The binder in these notes, a nanobody, covers a patch of helices and connecting loops in the C-terminal part of a G5 domain-containing protein from Thermomonosporaceae. This surface mixes aromatic, aliphatic and polar side chains with several glycines. All structures and binding outcomes here are computer predictions, not measurements.

Target: MRRTPALVLAAALLAASTSACGGGGGGTRPAAADAPKATPTATPRQIVLTVDGRRTTVTTTGRTVREVLAQANVRLGRFYLVKPGLDEPAVDMVRVRLLLSKPVTRKVKVDPPVRRRKNSRLAAWSEKVVKNGRPGEKLVTTAYVRGKKGKRIKAVVEQKVLRRPVARVVEVGPQPSSVGGEAARLNWPALAKCESGGRPNAVNPAGYYGLYQFSLQTWGSVGGTGLPSNAPAAEQTYRAQLLYNKVNGRWQGQWPHCGKYLFG

Starting binder: EVQLQESGGGLVQAGGSLRLSCAASGSTFSDKSMGWYRQAPGKQREVVAVIYPGGSTYYVDSVKGRFTISRDNAKNTVYLQMNSLKPEDTAVYYCNVGRGRGFGAYEWGKGTLVTVSS

The predicted pose of the binder on its target:
């Protein structure tokens, strides 16, 4: 089987560098005195022509998009998108998409971006939504087009933003890995090894979660939300230390089998 | 002593809804986490939804947007509103309440069967 380079050519384009072969003879008049009403030979100009994503600069004397495309030998098949429209003036750019099917347009929601900012006054490992945001909308036009290997593929051929999304803003509290003091100096890695094998995502079907096998009651009592096994390892350790302090170091009720390893 | 009484299970067609209730007696639970778990045939019990005393909630991804956990502290009752039910939601559903640490950290209900037919 031969490897064939991707075929990207859709139309024959003729880039004509016009020689400035003006006929001699013809009077030149001062521009300010007597501008005759004549059928002028349009002055050649350069515009950007994009056909199926391939951008070129063409020299043209055409005024409308139709004339520009005709001069550039761009053939429009049965289905196409062109901007500006064929009978509109071609000013700076003409974009053409050659299609294999009638285009279909639909509205699509655009999710709001999420912007996060720090707030040191919030509780550790907490978040607060301070602005909900709002989804945007866009029109998405799809059609079949000729792909790189000549295959008929469905593609997005045009998009238009109808309404920009409004960002969701979330404030984020500090994210410490320890509470400091005596609790922070204990052997939390050894406790985690015993309780969960050091796995921050460990789940026991009896209702215990994460590195330190929190029950949901104890997790909530130290400010946790969601599941402990879904929280970052640093949050899990921070809250285990909070728990140790909350019970005044009486670890036996929390980790009856493994808590002795805190002191190893 | 805490006792948990589940109700609201039964047989329902796919796409239907059920509301599970779990009434707790013997103690006040406004400061406790409460939750719903389920166990399908041949599978381990899994958490479905949790409501914490501050009102924050958790849902397993497979039910998010379809199920809603709520609580009525005056009645010591937790609810699970189950909408858009699917055959894979078929399981015995257990409620629980957190009560402490270590073994016995939860009080569990006896379960209520939910069957979703296709």
């Amino acid at each position: 089987m031969r490897r064939t380079p991707a075929l990207v050519l859709a139309a024959a384009l003729l880039a004509a560098s016009t020689s400035a072969c003006g006929g001699g003879g013809g009077g030149t008049r001062p521009a300010a005195a007597d501008a005759p009403k004549a059928t002028p030979t349009a002055t050649p100009r350069q515009i950007v022509l994009t056909v199926d994503g391939r951008r070129t600069t063409v020299t043209t004397t055409g005024r409308t998009v139709r004339e520009v495309l005709a001069q550039a030998n761009v053939r429009l098949g049965r289905f196409y998108l062109v901007k500006p429209g064929l009978d509109e003036p071609a000013v700076d750019m003409v974009r053409v998409r050659l299609l294999l099917s009638k285009p279909v347009t639909r509205k699509v929601k655009v999710d709001p971006p999420v912007r996060r900012r720090k707030n040191s006054r919030l509780a550790a490992w907490s978040e607060k939504v301070v602005k909900n945001g709002r989804p945007g909308e866009k029109l998405v036009t799809t059609a079949y087009v000729r792909g790189k290997k000549g295959k008929r593929i469905k593609a997005v051929v045009e998009q238009k933003v109808l309404r920009r999304p409004v960002a969701r803003v979330v404030e984020v509290g500090p994210q410490p890995s320890s509470v400091g003091g005596e609790a922070a100096r204990l052997n939390w890695p050894a406790l985690a090894k015993c309780e969960s094998g050091g796995r921050p995502n460990a789940v026991n079907p009896a209702g215990y979660y994460g590195l330190y096998q929190f029950s949901l009651q104890t997790w909530g009592s130290v400010g946790g939300t969601g599941l402990p096994s879904n929280a970052p390892a640093a949050e899990q350790t921070y809250r285990a230390q909070l728990l140790y302090n909350k019970v005044n170091g009486r670890w036996q009720g929390q980790w009856p089998h493994c808590g002795k390893y805190l002191f190893g | 002593e805490v006792q948990l009484q589940e109700s609201g299970g039964g047989l329902v067609q796919a796409g239907g809804s059920l509301r599970l209730s779990c009434a707790a007696s013997g103690s006040t639970f406004s400061d406790k986490s409460m939750g719903w778990y389920r166990q399908a045939p041949g599978k381990q019990r899994e958490v479905v939804a949790v409501i914490y005393p501050g009102g924050s909630t958790y849902y397993v991804d497979s039910v998010k947007g379809r199920f809603t956990i709520s609580r009525d502290n005056a009645k010591n009752t937790v609810y699970l509103q189950m909408n858009s039910l699917k055959p894979e939601d078929t399981a015995v559903y257990y409620c629980n309440v957190g009560r402490g640490r270590g073994f016995g950290a939860y009080e569990w209900g006896k379960g209520t069967l939910v069957t979703v037919s296709s």

Numbering is sequential along each chain, not by an antibody scheme. Binder positions run to 118, so every higher number belongs to the target. Initially, the binder's CDR1 meets Q217, CDR2 covers L216 and the stretch from W219 to L227, and CDR3 reaches G207 and S215. Each round modifies the running best and is compared with it.

## Round 1: Y58F, G98E

With Y58F and G98E, the modelled complex seems more loosely bound. Y58 in CDR2 rests against target G226 and L227, while G98 in CDR3 grazes Q217. The variant loses a hydroxyl and gains a charge, but has no reliable pose to show which matters.

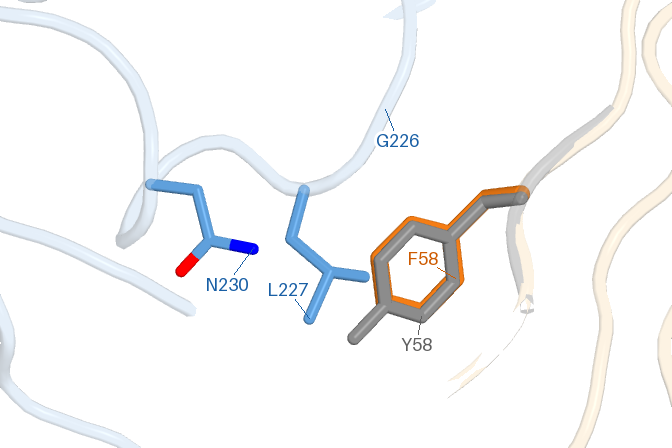
Y58F overlaid on the earlier pose near G226, L227 and N230, with the old side chain gray, the new one orange and target residues blue. In every panel, a dashed line is a polar contact in that particular model; some don't hold up in repeat predictions, and the text doesn't count them.

## Round 2: K32Y, G102R, A105L

If K32Y, G102R and A105L are applied, predicted binding goes down. K32 in CDR1 lies against target Q217, and the two small CDR3 residues skim G253 and Y208. The variant cannot be placed confidently, so the cause stays open.

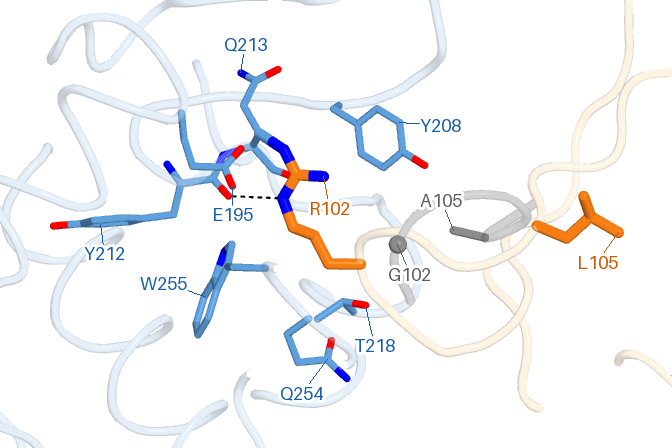
G102R and A105L near target Y208, Q213 and Q254.

## Round 3: F103H

F103H: essentially no change in predicted binding. In CDR3, phenylalanine only brushes target Y208. Histidine, with its polar ring, contacts Y208 and Q254 and hydrogen-bonds to the backbone of Q213 and Q254. Those bonds may merely replace bonds to water. The starting design remains the running best.

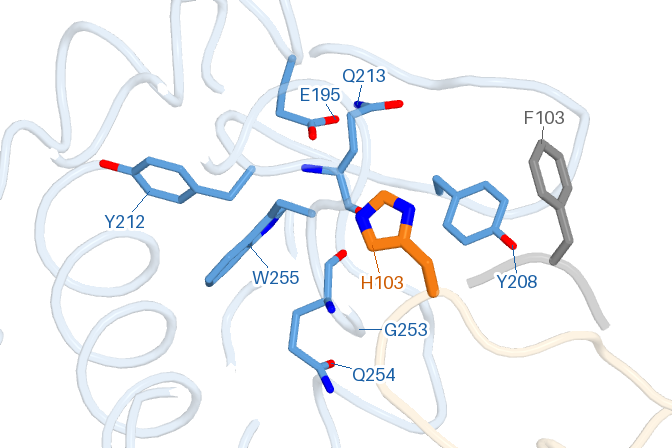
F103H near target Y208, Q213 and Q254, with the old binder overlaid on the new pose.

## Round 4: D31F, G98P

With D31F and G98P, the complex seems far more loosely bound in the prediction. Both original residues sit lightly against target Q217, and the variant's placement is uncertain. Proline may distort the base of CDR3, but the new CDR1 ring could also be responsible.

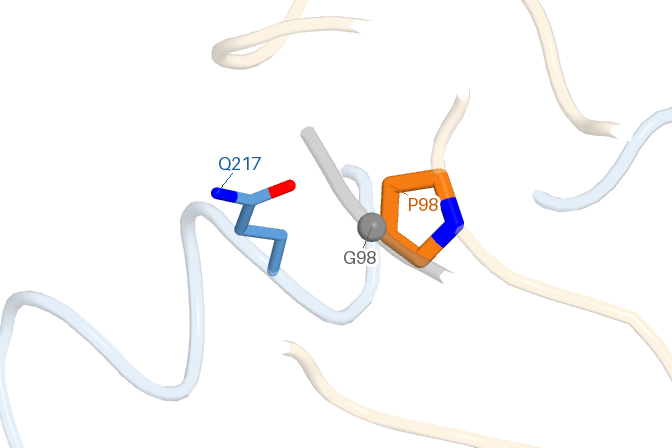
G98P beside target Q217.

## Round 5: G100R, G102L

If G100R and G102L are applied, binding is expected to go up. Both CDR3 glycines make only glancing contacts. R100 also touches lightly, whereas L102 settles against target G253 and Q254, plausibly burying more surface.

The backbone of binder R99 gains a hydrogen bond to S215, although Y37 loses its bond to Y209 and Y106 releases S215 and L216. The pair becomes the running best, with neither substitution tested alone.

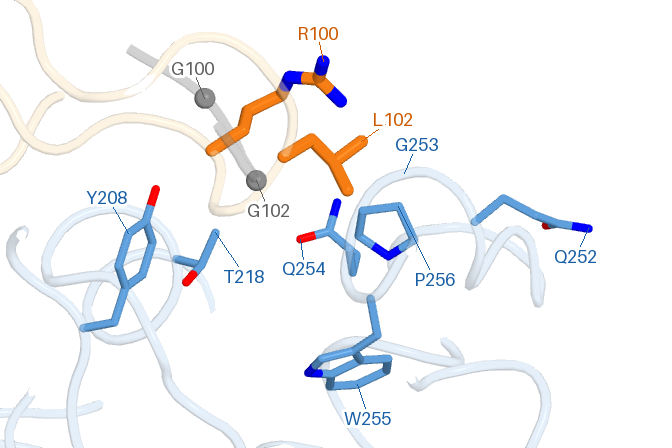
G100R and G102L near target T218, G253 and Q254.

## Round 6: S33K, G98R

S33K with G98R: a much worse binder, as predicted. S33 in CDR1 hydrogen-bonds to the backbone of target L216 and, through its own backbone, to Q217. Long, charged side chains at both positions may crowd Q217, though no dependable pose confirms this.

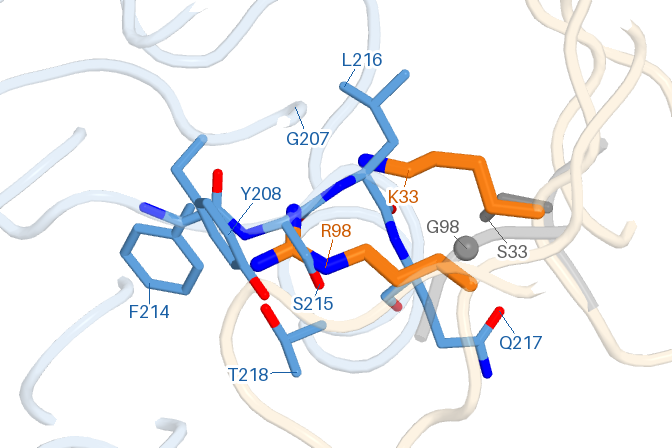
S33K and G98R overlaid on the earlier pose near target L216 and Q217.

## Round 7: V50L

With V50L, the computed complex seems far more loosely bound. V50 in CDR2 makes a hydrophobic contact with target L216, and the leucine variant finds no convincing pose. Leucine is also hydrophobic but longer and differently branched, which suggests that shape matters here.

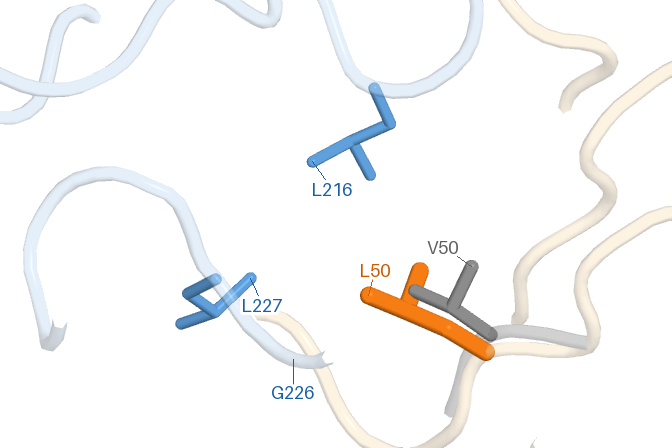
V50L near target L216, G226 and L227.

## Round 8: S33A, R100G, R101S

If S33A, R100G and R101S are applied, predicted binding rises. A33 trades serine's hydrogen bond to target L216 for a nonpolar contact and keeps its backbone bond to Q217. Position 100 returns to glycine, with no lasting contact. R101 has hydrogen bonds to Y208, Y212, Q213 and Q254, whereas S101 merely grazes Q217.

The pose shifts: binder F103 meets G253, Y106 regains S215 and L216, and R99 loses its bond to S215. Better overall seating may outweigh the lost bonds. All three substitutions enter the running best.

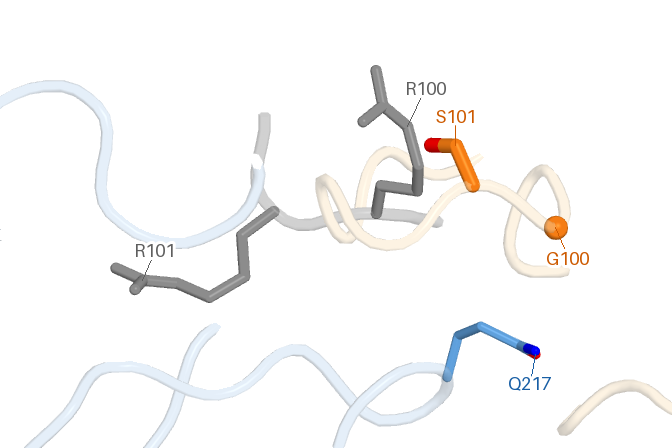
R100G and R101S with target Q217, the old binder overlaid on the new pose.

## Round 9: Y52Q

Y52Q: a far weaker binder by prediction. This CDR2 tyrosine spreads across target W219, G220, T225 and G226 and hydrogen-bonds to the G226 backbone. Glutamine offers only a bond to the L216 backbone, while binder A33 slips off L216 and V47 off L227. A flat ring probably suits this surface because glycines leave the backbone exposed.

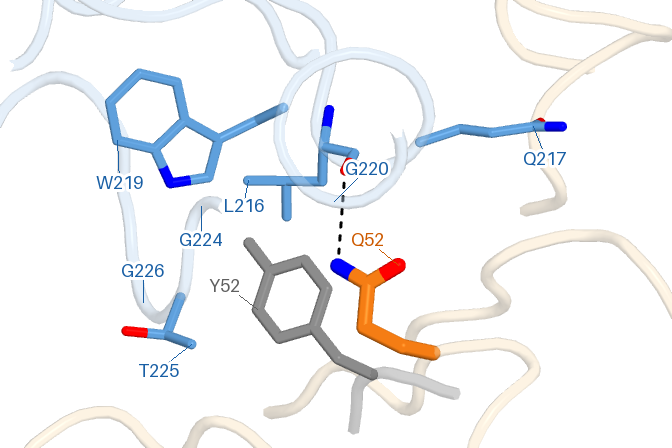
Y52Q near target L216, W219, G220, T225 and G226.

## Round 10: Y58F, G104F, Y106H

With Y58F, G104F and Y106H, the modelled association seems much looser. These disturb three contacts at once: Y58 against target G226 and L227, the G104 backbone bond to Y208, and the Y106 bonds to the backbone of G207 and L216. The resulting pose is too uncertain to apportion the loss.

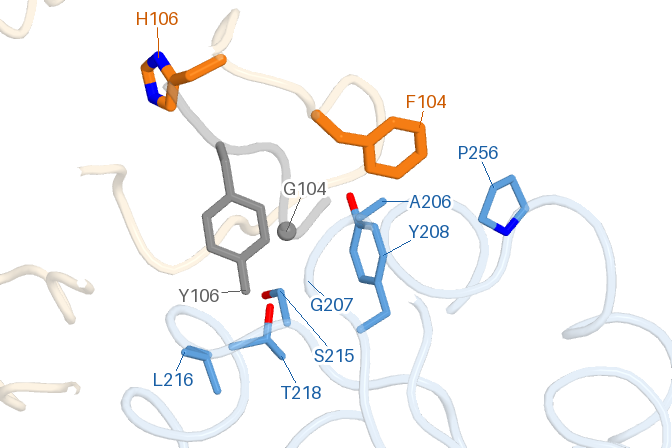
G104F and Y106H overlaid on the earlier pose near target G207, Y208 and L216.

## Round 11: Y58F

If Y58F is applied alone, computed binding drops sharply. The ring still lies against target G226 and L227, but binder A33 loses L216 and Y52 loses W219. The hydroxyl may help seat the binder, although it shows no hydrogen bond to the target, so the contacts do not fully explain the drop.

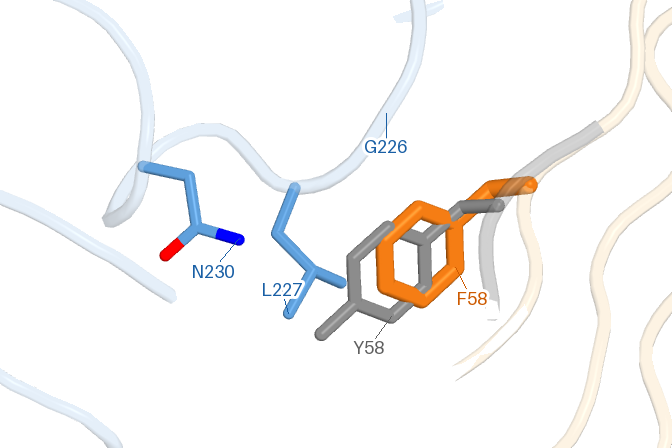
Y58F near target G226, L227 and N230.

## Round 12: Y106T

Y106T: a worse binder in the prediction. This CDR3 tyrosine contacts target G207 and S215 and hydrogen-bonds to the backbone of G207 and L216. Threonine only brushes A206. It too has a hydroxyl, but apparently lacks the reach to bridge these two segments.

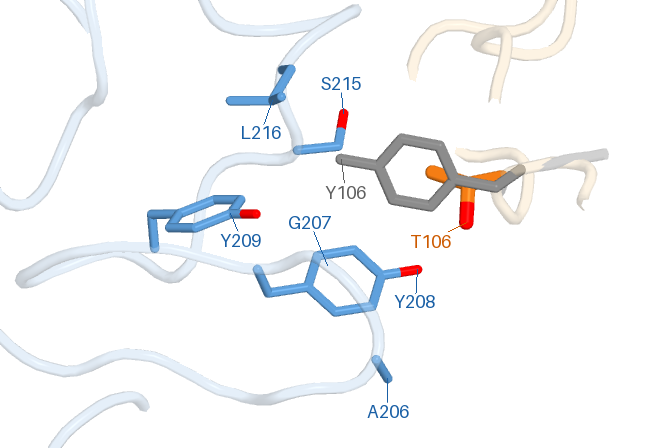
Y106T near target A206, G207, S215 and L216.

## Round 13: Y52V, L102F

With Y52V and L102F, the predicted complex seems far less tightly bound, and its arrangement is unclear. Valine removes the ring that covers target W219, G220, T225 and G226, a plausible cause given round 9. Yet phenylalanine also adds bulk where L102 skims T218, S221, V247 and Q254.

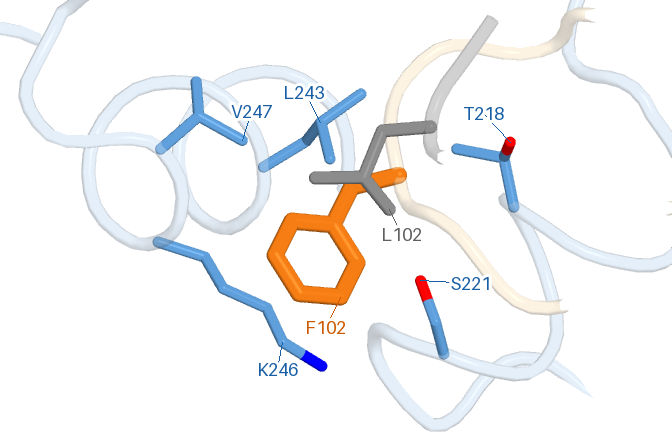
L102F near target T218, S221, K246 and V247.

## Round 14: Y58W

If Y58W is applied, expected binding falls steeply. Tyrosine lies against target G226 and L227, but the tryptophan variant has no trustworthy pose. Together with round 11, this suggests that an aromatic ring is not enough, and that tyrosine's particular shape and hydroxyl matter.

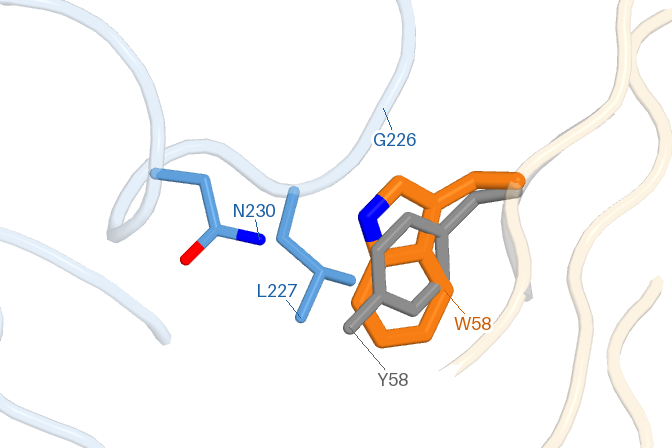
Y58W overlaid on the earlier pose near target G226, L227 and N230.

## Round 15: G98A

G98A: a better binder, according to the prediction. The added methyl turns a glancing touch on target Q217 into close contact. The backbone of binder D31 also gains a hydrogen bond to Q217, and Y52 reaches L216. Alanine plausibly fills a small space that may not accommodate glutamate, proline or arginine, though those were never tested alone. G98A joins the running best.

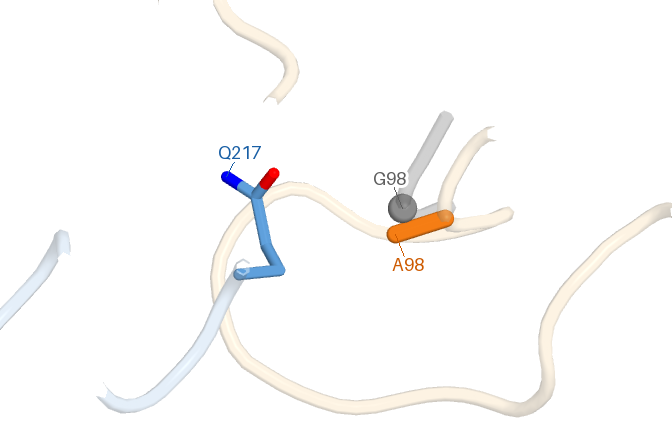
G98A beside target Q217.

## Round 16: D31Y, G104D

With D31Y and G104D, the computed complex seems more loosely bound. Y31 only grazes target Q217, without the backbone bond that D31 makes. G104 lightly touches Y208, while D104 holds no stable contact. Either the lost bond or altered CDR3 flexibility could contribute.

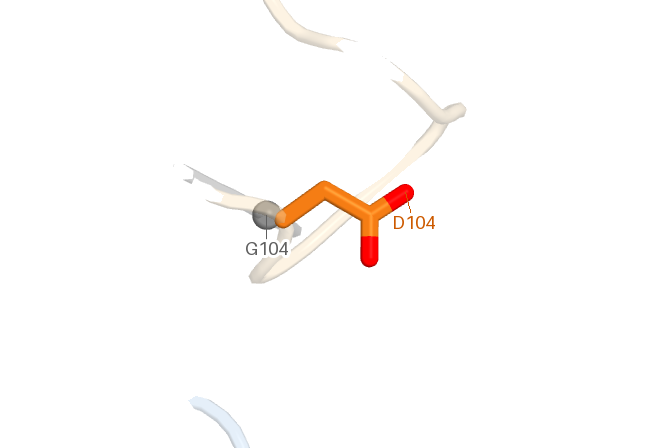
G104D, with no target residue close enough to be drawn.

## Round 17: F103W, G104L, Y106D

If F103W, G104L and Y106D are applied, predicted binding falls a long way. F103 nestles against target L243, V247, G253 and Q254, and Y106 spans A206, G207, Y208 and S215. The variant enlarges the first ring, replaces the second with a charge and removes the glycine between them. No credible pose emerges to separate these effects.

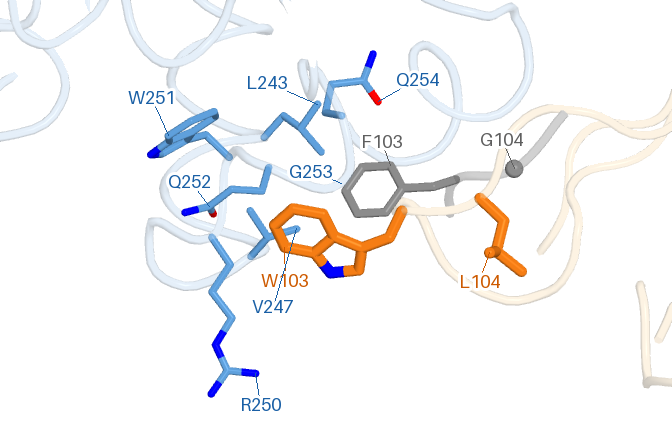
F103W and G104L near target L243, V247, G253 and Q254.

## What the target wants

The overall best design comes from round 15 and differs from the start by S33A, G98A, R101S and G102L. It is predicted to bind far better than the start, with moderate confidence in its interface.

Final binder: EVQLQESGGGLVQAGGSLRLSCAASGSTFSDKAMGWYRQAPGKQREVVAVIYPGGSTYYVDSVKGRFTISRDNAKNTVYLQMNSLKPEDTAVYYCNVARGSLFGAYEWGKGTLVTVSS

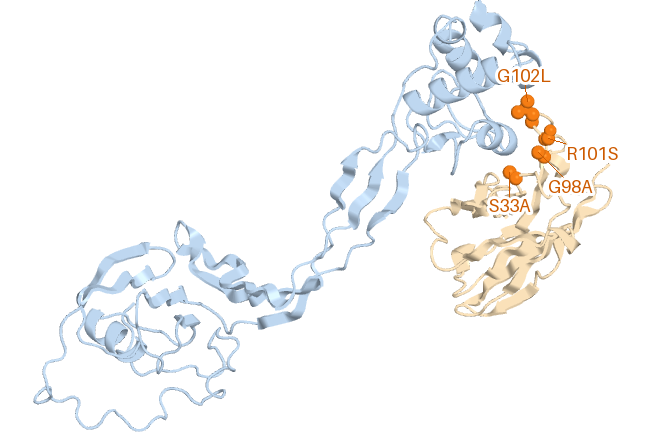
The final complex, with the target pale blue, the binder pale orange and side chains that differ from the start as orange spheres.

The predictions favor small side chains around target L216 and Q217: alanine at binder position 98, valine at 50 and, on less direct evidence, alanine at 33. Backbone hydrogen bonds from D31, A33 and S101 also hold Q217.

They favor tyrosine at three binder positions: 52 over target G220, T225 and G226, 58 against G226 and L227, and 106 bridging G207 and L216. In the best model, hydrophobic L102 and F103 cover the area around target L243, K246 and V247, although histidine at 103 is neutral in the starting design.

The predictions argue against replacing those tyrosines, even with other aromatics, and against leucine at 50. Bulky or charged replacements at 33, 98 and 104 also look unfavorable, but they appear only alongside other substitutions, so that advice is more tentative.